# Reading a minibinder against the Bacillaceae TNase-like domain-containing protein

The target is a TNase-like domain-containing protein from Bacillaceae.

Target sequence: MQPYFYNAECIGVTDGDTCTVKIDVGFGFSTIQKLRFLGVNTPERHVEGYEEATQFTEDKILNKEIIINTHKKDAFGRWLADIYYKEDDAYRSLNEDLLTNELAVVYK

Starting minibinder: SEEAQRELVRALAEAVEKDDAEALEKVSKEIKGMINEEAWQLKMGVIRPYKRRGASAEVIQEAVEQGMRVIRAQQ

In silico complex, binder last:
């Protein structure tokens, strides 16, 4: 199976592992979709660490152009995705950076 | 050439799958000399989550090649 990569713009952040994006799907069309970051879990609202993880995600992607790799839709209508953002002339995985900065734990 | 790039991406994916740091460094130097910096940086970013999930060399190779196509389409 081929992975699906798209150019997108992050237009909203719900928390550290969840955002809303506008995805360019070609033919002059865009679609607005909710993404759940694949393989990671950040603290829920009212849990210690929620604000820090949310702020990290906002700082990296909110209102910026990103590259996403979508996998499948979850039970809540969100697309499981890997998020790639550009920083210091390098593309980085936000999913992995959340883990290495101890803002998320691995989620299977 | 495209064929040479594909062989190097395959070698890269195999080195990642096997945790062969020496092969990874050698192949990375060859690839970096053949492609633009932006394509190189996306390729390195894509590898991390796939490797952590235990993806096979074939899956890693496909993900890297698809990510590179997205960048090329912007040109």
């Amino acid at each position: 199976m081929q992975p699906y990569f798209y150019n997108a713009e992050c237009i909203g952040v719900t928390d550290g592992d969840t955002c809303t994006v506008k995805i360019d799907v070609g033919f002059g069309f865009s679609t607005i979709q909710k993404l759940r970051f694949l393989g990671v879990n950040t603290p829920e609202r009212h849990v210690e660490g929620y604000e820090e993880a949310t702020q990290f995600t906002e700082d990296k992607i909110l209102n910026k152009e990103i590259i996403i790799n979508t996998h499948k839709k979850d039970a809540f209508g969100r697309w499981l995705a890997d998020i790639y953002y550009k920083e210091d002339d390098a593309y980085r995985s936000l999913n992995e950076d959340l883990l290495t900065n101890e803002l998320a734990v691995v989620y299977k | 050439s495209e064929e040479a790039q594909r062989e190097l991406v395959r070698a890269l994916a195999e080195a990642v799958e096997k945790d062969d740091a020496e092969a990874l460094e050698k192949v990375s130097k060859e690839i970096k000399g053949m492609i633009n910096e932006e394509a190189w940086q996306l390729k390195m970013g894509v590898i991390r989550p796939y490797k952590r999930r235990g993806a096979s060399a074939e899956v890693i190779q496909e993900a890297v090649e698809q990510g590179m196509r997205v960048i090329r389409a912007q040109q």

Every structure and every verdict below is computed: the labels for better or worse binding reflect how good an interface is predicted to be, and no experiment stands behind them.

## p.Leu42Ile

The starting design serves as the first running best. This mutant changes Leu42, in the binder's third helix, to isoleucine. The leucine sits in a nonpolar part of the interface, against the target's Ile67, Tyr84 and Tyr91.

The mutant comes out behind in the prediction, by a plain margin, and the leucine stays. The model no longer settles on one placement, so the isoleucine's own contacts cannot be read. Both side chains are nonpolar and equal in size, but isoleucine branches closer to the backbone. The likely problem is therefore shape: the pocket seems to prefer leucine's form.

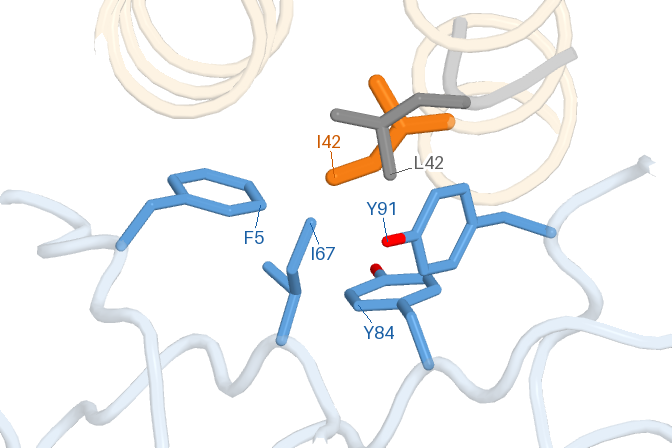
Close-up of p.Leu42Ile, with the old side chain in gray, the new one in orange and the target's Phe5, Ile67, Tyr84 and Tyr91 in blue. Each close-up shows one of several predicted models, with close polar atoms joined by dashes; only those that persist from model to model count as bonds in the text.

## p.Tyr50His

Tyr50, also in helix 3 of the binder, hydrogen-bonds to the target's Asn69. The substitution puts a histidine there, a smaller and more polar ring.

Predicted affinity is much lower, and Tyr50 is kept. The docked arrangement becomes uncertain, so there is no reliable new contact to describe. Histidine can also form hydrogen bonds, so the loss is not simply one of polarity. The smaller ring may fail to restore the link to Asn69.

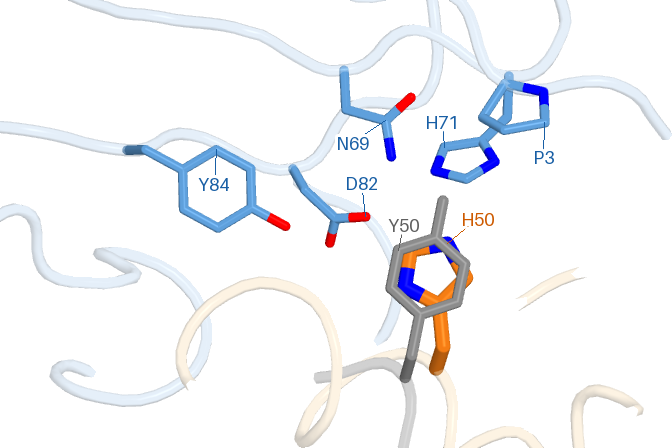
Close-up of p.Tyr50His with the target's Pro3, Asn69, His71, Asp82 and Tyr84.

## p.Pro49His

Pro49 is the neighbor of Tyr50. In the running best it lies against four target residues: Asp82, Tyr84, Ser93 and Glu96. This mutant replaces it with histidine.

The substitution is expected to reduce affinity severely, so the proline remains. Once again the model gives no dependable position for the new side chain. Proline offers a compact, nonpolar surface, whereas histidine is larger and polar. That exchange probably suits the contact with Tyr84 poorly.

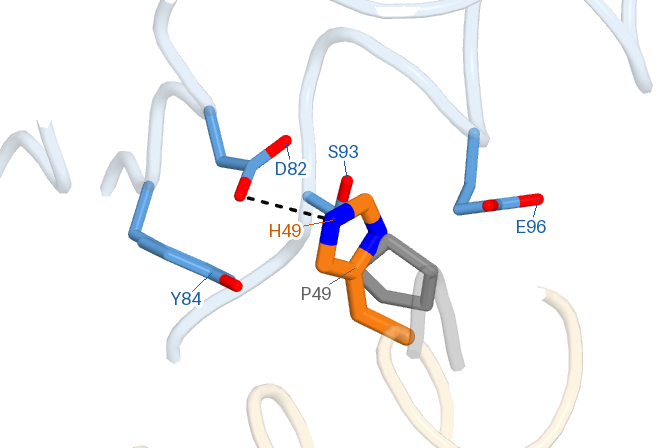
Close-up of p.Pro49His with the target's Asp82, Tyr84, Ser93 and Glu96.

## p.Arg53Asp

Arg53, further along helix 3, does several jobs at once. It forms a salt bridge with the target's Asp82, its side chain hydrogen-bonds to the backbone of the target's Leu38, and it also rests against Leu38. The substitution turns this positive residue into a negative one.

The mutant falls far behind in the prediction, and Arg53 is retained. The interface is no longer placed with any certainty. Charge offers a direct explanation: an aspartate here would face the target's Asp82, so attraction would likely become repulsion.

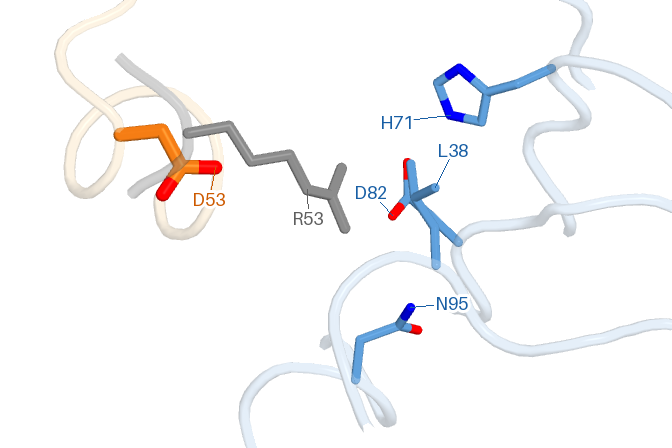
Close-up of p.Arg53Asp with the target's Leu38, His71, Asp82 and Asn95.

## p.Arg48His, p.Glu62Arg and p.Arg69Leu

This mutant carries three substitutions. Arg48, in helix 3, forms a salt bridge with the target's Asp97 and touches Glu96, but it also lies close to Arg92, which has the same charge. Glu62, in helix 4, touches the target's Pro3. Arg69, also in helix 4, has no lasting contact with the target.

Together, the three are expected to reduce affinity by a large amount, and none is carried forward. With no trustworthy pose for the mutant, its contacts cannot show which change does the damage. The blame has to stay shared.

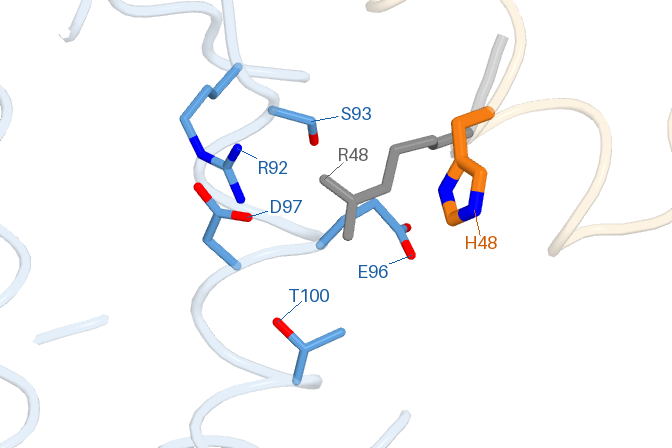
Close-up of p.Arg48His, laid onto the earlier design's pose, with the target's Arg92, Ser93, Glu96, Asp97 and Thr100.

## p.Gln66Leu

Gln66 belongs to the binder's fourth helix and lies against the target's Phe5. Leucine, the replacement, is of broadly similar size but nonpolar.

Predicted affinity drops sharply, and the glutamine stays. The contacts do not explain this well. A leucine beside a phenylalanine looks reasonable on paper, yet the model cannot place the mutant with confidence. The loss of glutamine's polar group is one possible cause, though nothing it touches in this design proves the point.

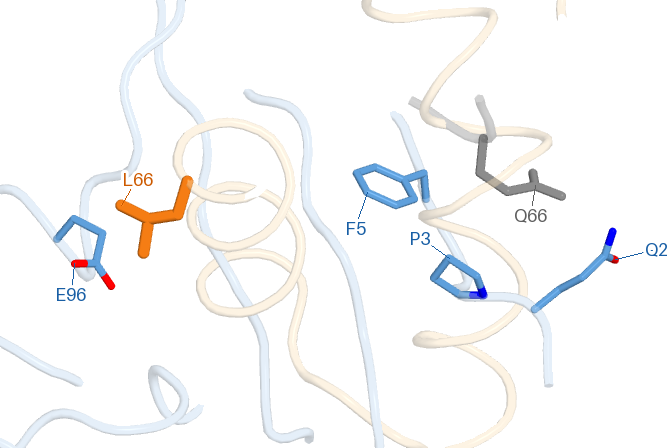
Close-up of p.Gln66Leu, laid onto the earlier design's pose, with the target's Gln2, Pro3, Phe5 and Glu96.

## p.Glu38Val

Glu38, near the start of the binder's interface helix, hydrogen-bonds to the target's Tyr91 and lies against it. The substitution brings in valine, which is shorter, nonpolar and uncharged.

The mutant comes out far behind in the prediction, leaving Glu38 in place. No new contacts can be read, because the binder's position on the target is unclear. Valine's side chain cannot form a hydrogen bond, so the link to Tyr91 is probably lost with nothing to replace it.

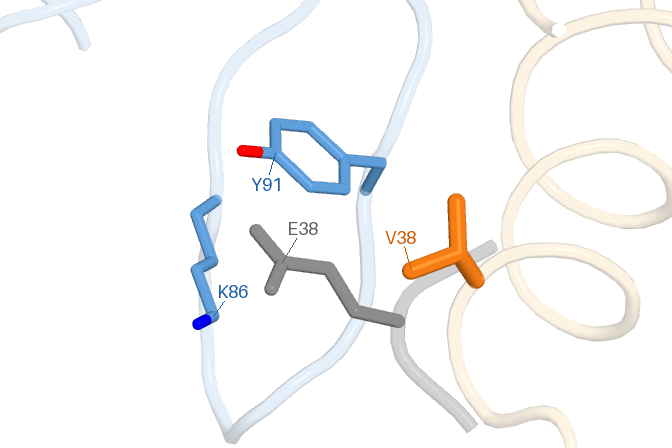
Close-up of p.Glu38Val, laid onto the earlier design's pose, with the target's Lys86 and Tyr91.

## p.Arg53Tyr, p.Ala63Leu and p.Gly67Tyr

Three substitutions come together again. Arg53 holds its salt bridge to the target's Asp82 and its hydrogen bond to the backbone of Leu38. Ala63, in helix 4, is only loosely in touch with the target's Pro3 and Phe5, and Gly67, one turn on, only brushes Phe5. All three positions receive larger side chains.

The set is predicted to weaken binding greatly, and all three original residues are kept. The model finds no convincing arrangement for the mutant. Tyrosine cannot supply arginine's positive charge, and the two helix 4 changes add bulk, but this mutant does not separate those effects.

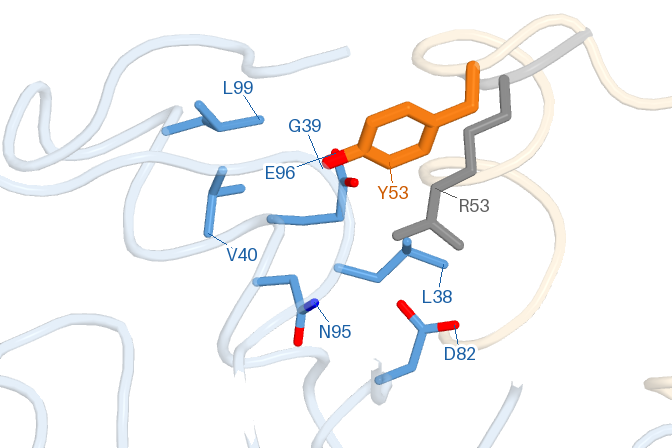
Close-up of p.Arg53Tyr, laid onto the earlier design's pose, with the target's Leu38, Gly39, Val40, Asp82, Asn95, Glu96 and Leu99.

## p.Gln41Pro

Gln41 sits in helix 3 and touches the target's Ala90. Here it becomes proline.

Predicted affinity is far lower, so the running best keeps its glutamine. The pose is again too uncertain for any contact to be assigned to the proline. The likely reason lies within the binder: proline lacks the backbone hydrogen that helices use for their internal hydrogen bonds, so it may disturb the helix that carries much of the interface.

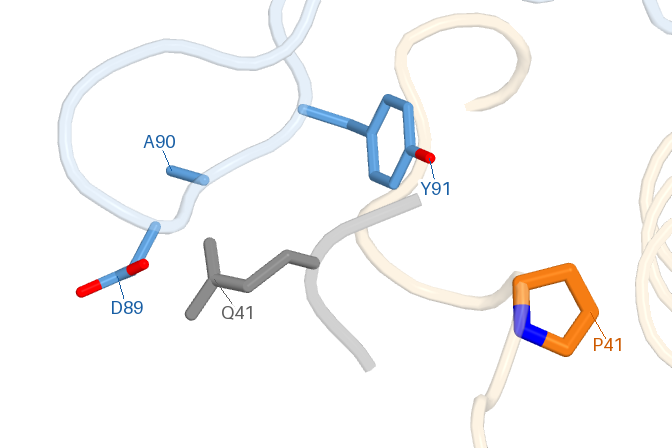
Close-up of p.Gln41Pro, laid onto the earlier design's pose, with the target's Asp89, Ala90 and Tyr91.

## p.Gly45Ala

Gly45 lies in the middle of helix 3, facing the target's Tyr84, Tyr91 and Ser93. With no side chain, it makes only marginal contact with them. The substitution adds a single methyl group.

This mutant comes out far ahead in the prediction, and p.Gly45Ala is carried forward into the running best. Ala45 now makes firm contact with the target's Tyr84, Tyr91 and Arg92. The small nonpolar group probably fills space beside the two tyrosines that glycine left open.

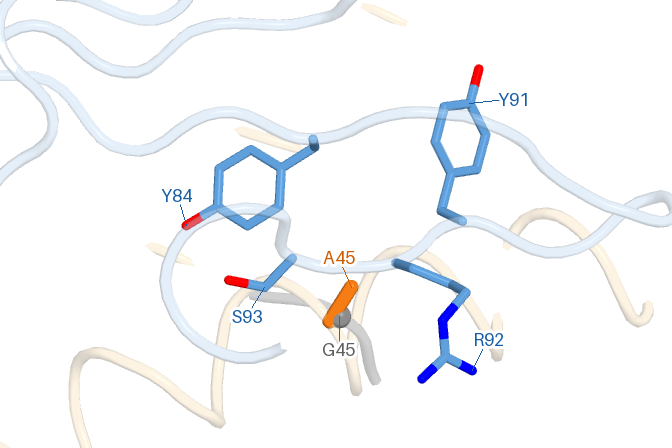
Close-up of p.Gly45Ala with the target's Tyr84, Tyr91, Arg92 and Ser93.

## p.Gly67Tyr

This substitution now appears alone, on the running best that contains Ala45. Gly67, in helix 4, is near the target's Phe5 but hardly in contact with it. Tyrosine puts a large aromatic ring in that spot.

The mutant is expected to bind much more weakly, and Gly67 stays. The model loses its clear placement of the binder, so any contact made by the ring remains unknown. Two aromatic residues can pair well, but size is the probable obstacle here, since the helix already runs close to the target.

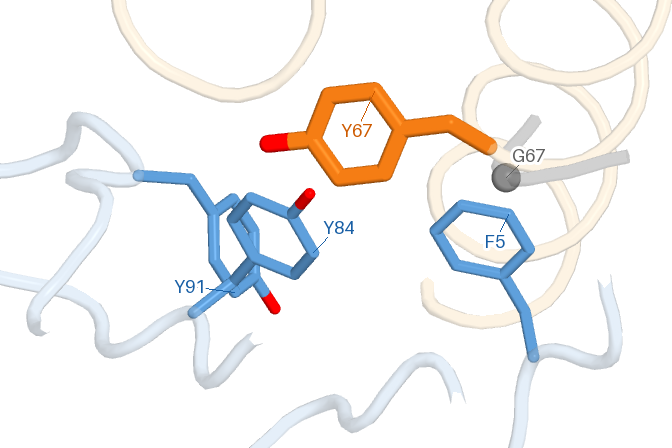
Close-up of p.Gly67Tyr with the target's Phe5, Tyr84 and Tyr91.

## p.Gln41Thr

Position 41 returns, this time with threonine, which is shorter than glutamine but still polar. Gln41 touches the target's Ala90 in the running best.

The substitution is expected to enhance affinity, by a plain rather than a large step, and it joins p.Gly45Ala in the running best. Thr41 keeps the contact with Ala90, and its side chain adds a hydrogen bond to the backbone of the target's Tyr91. That extra bond is the likely source of the gain.

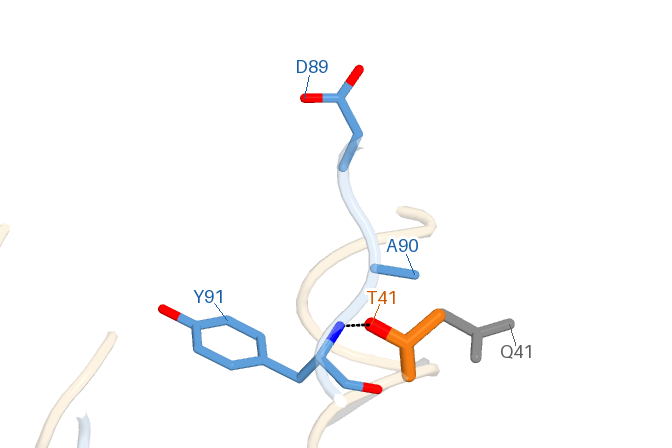
Close-up of p.Gln41Thr with the target's Asp89, Ala90 and Tyr91.

## p.Glu38Asp, p.Leu42Lys and p.Glu62Asp

This mutant combines three substitutions. In the running best, Glu38 forms a salt bridge with the target's Lys86 and touches both Lys86 and Tyr91. Leu42 rests on Ile67, Tyr84 and Tyr91. Glu62 touches Pro3 and hydrogen-bonds to Gln2.

Predicted affinity falls a long way, and none of the three is kept. Asp38 and Asp62 have no lasting contact with the target, while Lys42 touches only Tyr91. Elsewhere, the binder's Gln66 loses its contact with Pro3. A shorter acid may not reach as far, and a charged lysine is a poor match for a nonpolar site, but their shares of the loss cannot be separated.

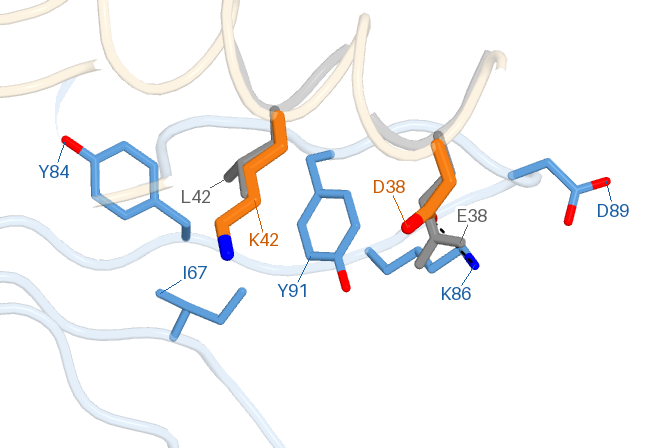
Close-up of p.Leu42Lys and p.Glu38Asp with the target's Ile67, Tyr84, Lys86, Asp89 and Tyr91.

## p.Val70Ala

Val70, in helix 4, contacts the target's Phe5, Tyr6 and Ile67. Alanine keeps the nonpolar character but trims the side chain.

The prediction barely separates this mutant from the running best, and valine is retained. Ala70 still touches Ile67 but gives up Phe5 and Tyr6. In exchange, the binder's backbone at this position hydrogen-bonds to the target's Asn7. The lost nonpolar contact and the gained hydrogen bond may roughly cancel.

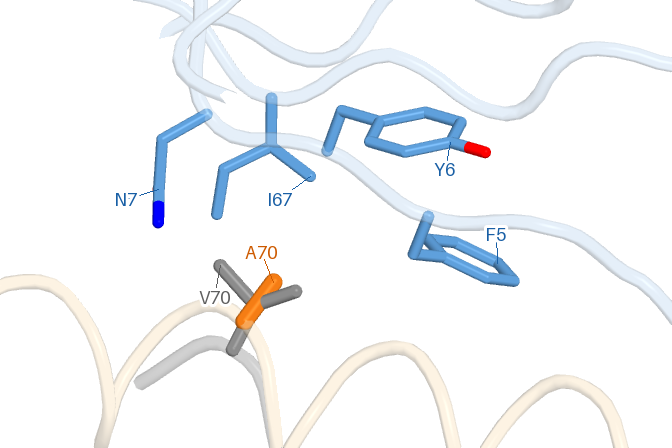
Close-up of p.Val70Ala with the target's Phe5, Tyr6, Asn7 and Ile67.

## p.Arg53Ala

Here Arg53 is cut back to alanine on its own. In the running best it still forms the salt bridge to the target's Asp82, and still hydrogen-bonds to the backbone of Leu38 while resting against that residue.

The mutant lands far behind in the prediction, and the arginine is kept. No firm pose emerges. Alanine brings no repulsive charge, but it also has nothing with which to form the salt bridge or the side-chain hydrogen bond. Losing those interactions is the probable cost.

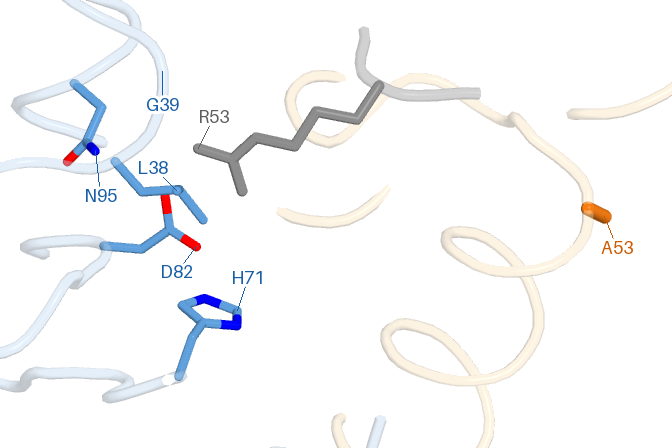
Close-up of p.Arg53Ala, laid onto the earlier design's pose, with the target's Leu38, Gly39, His71, Asp82 and Asn95.

## p.Glu38Ser

Glu38 is changed alone, to serine. The glutamate's salt bridge to the target's Lys86, and its contacts with Lys86 and Tyr91, are all at stake.

Affinity is predicted to be much lower, so Glu38 remains. Ser38 comes only marginally near Lys86, Asp89 and Tyr91. Serine is polar, but it is short and uncharged. Polarity alone therefore seems insufficient here, and the missing negative charge is a likely reason.

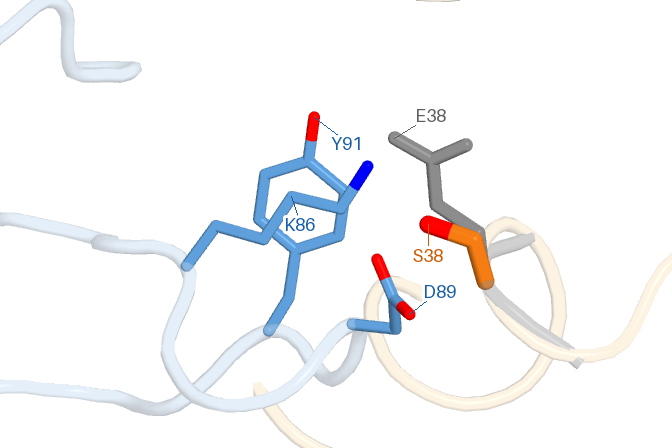
Close-up of p.Glu38Ser with the target's Lys86, Asp89 and Tyr91.

## p.Gln66Arg

Gln66 now touches both Pro3 and Phe5 of the target. This mutant replaces it with arginine, which is longer and positively charged.

It trails the running best by a wide margin in the prediction, and the glutamine is kept. The model offers no reliable contacts for the arginine. Neither Pro3 nor Phe5 carries a negative charge to pair with it, so an unpaired charge beside nonpolar residues may be the difficulty.

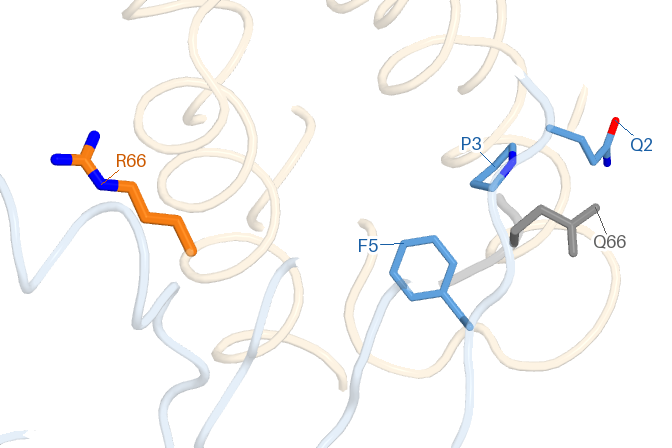
Close-up of p.Gln66Arg, laid onto the earlier design's pose, with the target's Gln2, Pro3 and Phe5.

## p.Met34Leu, p.Arg48Gln and p.Ile71Tyr

Three positions change at once. Met34, in helix 2, has no lasting target contact. Arg48 forms a salt bridge with the target's Asp97 and touches Glu96, with the like-charged Arg92 close by. Ile71, in helix 4, only grazes Ile67 and Tyr91.

As a set, they come out ahead in the prediction by a plain margin, and all three are carried forward. Leu34 remains away from the target. Gln48 keeps Glu96 but gives up the salt bridge, along with the crowding of like charges. Tyr71 now lies against Tyr91.

There are changes elsewhere too. The side chain of Gln66 gains a hydrogen bond to the backbone of Pro3, while Glu38 comes near the like-charged Asp89. Pro49 loses its contact with Glu96, and Gln74 no longer rests against Asn7. The new aromatic contact at Tyr71 may help, but the gain belongs to the set.

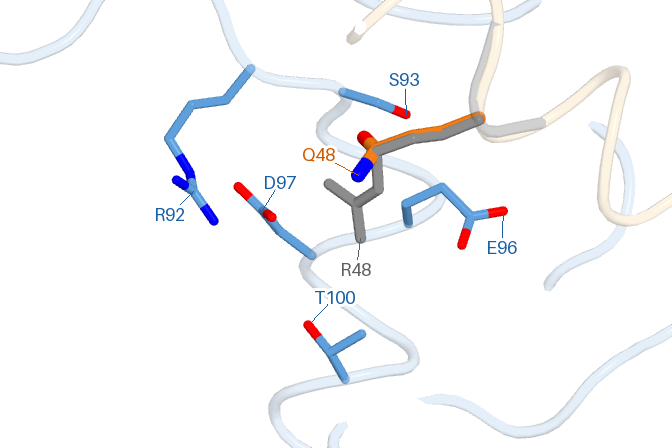
Close-up of p.Arg48Gln with the target's Arg92, Ser93, Glu96, Asp97 and Thr100.

## p.Gln5Met

Gln5 lies in the binder's first helix and has no lasting contact with the target. Methionine replaces its polar side chain with a nonpolar one.

Predicted affinity is essentially unchanged, and the glutamine stays. Met5 makes no lasting target contact either. The one noted difference is at Gln66, which loses its hydrogen bond to the backbone of Pro3. How a distant substitution would cause that is not clear from the contacts.

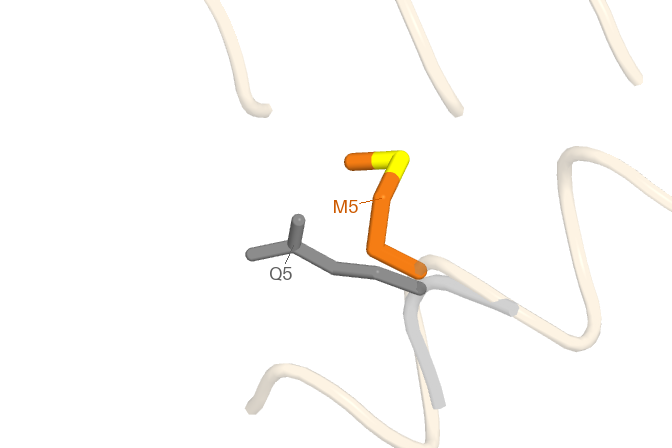
Close-up of p.Gln5Met, where no target residue is close enough to be drawn.

## The overall best design

The best design is the starting minibinder with p.Met34Leu, p.Gln41Thr, p.Gly45Ala, p.Arg48Gln and p.Ile71Tyr. It is predicted to bind far better than the starting design, and the model places its interface with confidence.

Final minibinder: SEEAQRELVRALAEAVEKDDAEALEKVSKEIKGLINEEAWTLKMAVIQPYKRRGASAEVIQEAVEQGMRVYRAQQ

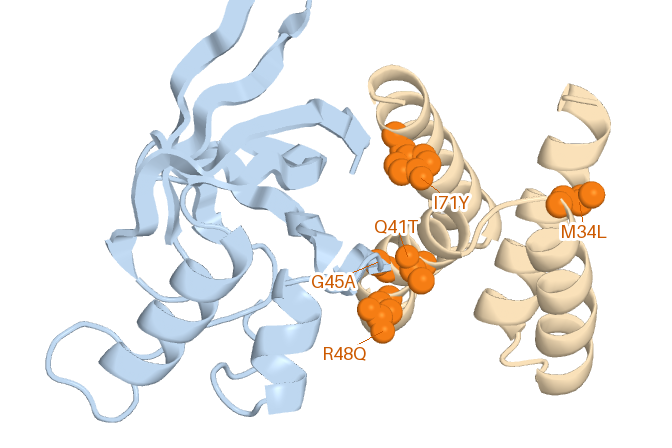
The whole final complex, with the target in pale blue, the binder in pale orange and the side chains that differ from the start as orange spheres.

## What this target wants from a binder

The predictions favor a binder whose third helix carries most of the interface, with the fourth helix supporting it along the target's Pro3 to Asn7 strand.

At the center, the target's Ile67, Tyr84 and Tyr91 favor a snug nonpolar surface. Leucine is preferred at position 42: isoleucine alone is predicted to be worse, and lysine appears only in a losing combination. Position 45 favors alanine over glycine, the clearest single gain. Position 49 favors proline over histidine.

Around this center, specific polar partners matter. Position 53 calls for arginine, which pairs with the target's Asp82 and reaches Leu38; aspartate and alanine each fail alone, and tyrosine fails in company. Position 38 favors glutamate, facing Lys86 and Tyr91. Valine and serine are predicted to be much worse, and aspartate is untested by itself. Position 50 favors tyrosine, near Asn69, over histidine. Position 41 favors a small polar residue, threonine, and proline is best avoided there.

On helix 4, position 66 favors glutamine over both leucine and arginine, though the reason is only partly visible. Position 67 should stay small, since tyrosine alone is predicted to be costly. Position 70 accepts valine or alanine about equally.

Some lessons remain open. Glutamine at 48 and tyrosine at 71 belong to a winning set that also includes leucine at 34, so none can claim the gain. Changes at 62, 63 and 69 were seen only within losing sets. Overall, the predictions advise against reversing or removing a paired charge at position 53 or 38, and against forcing bulk into the tight spot at 67.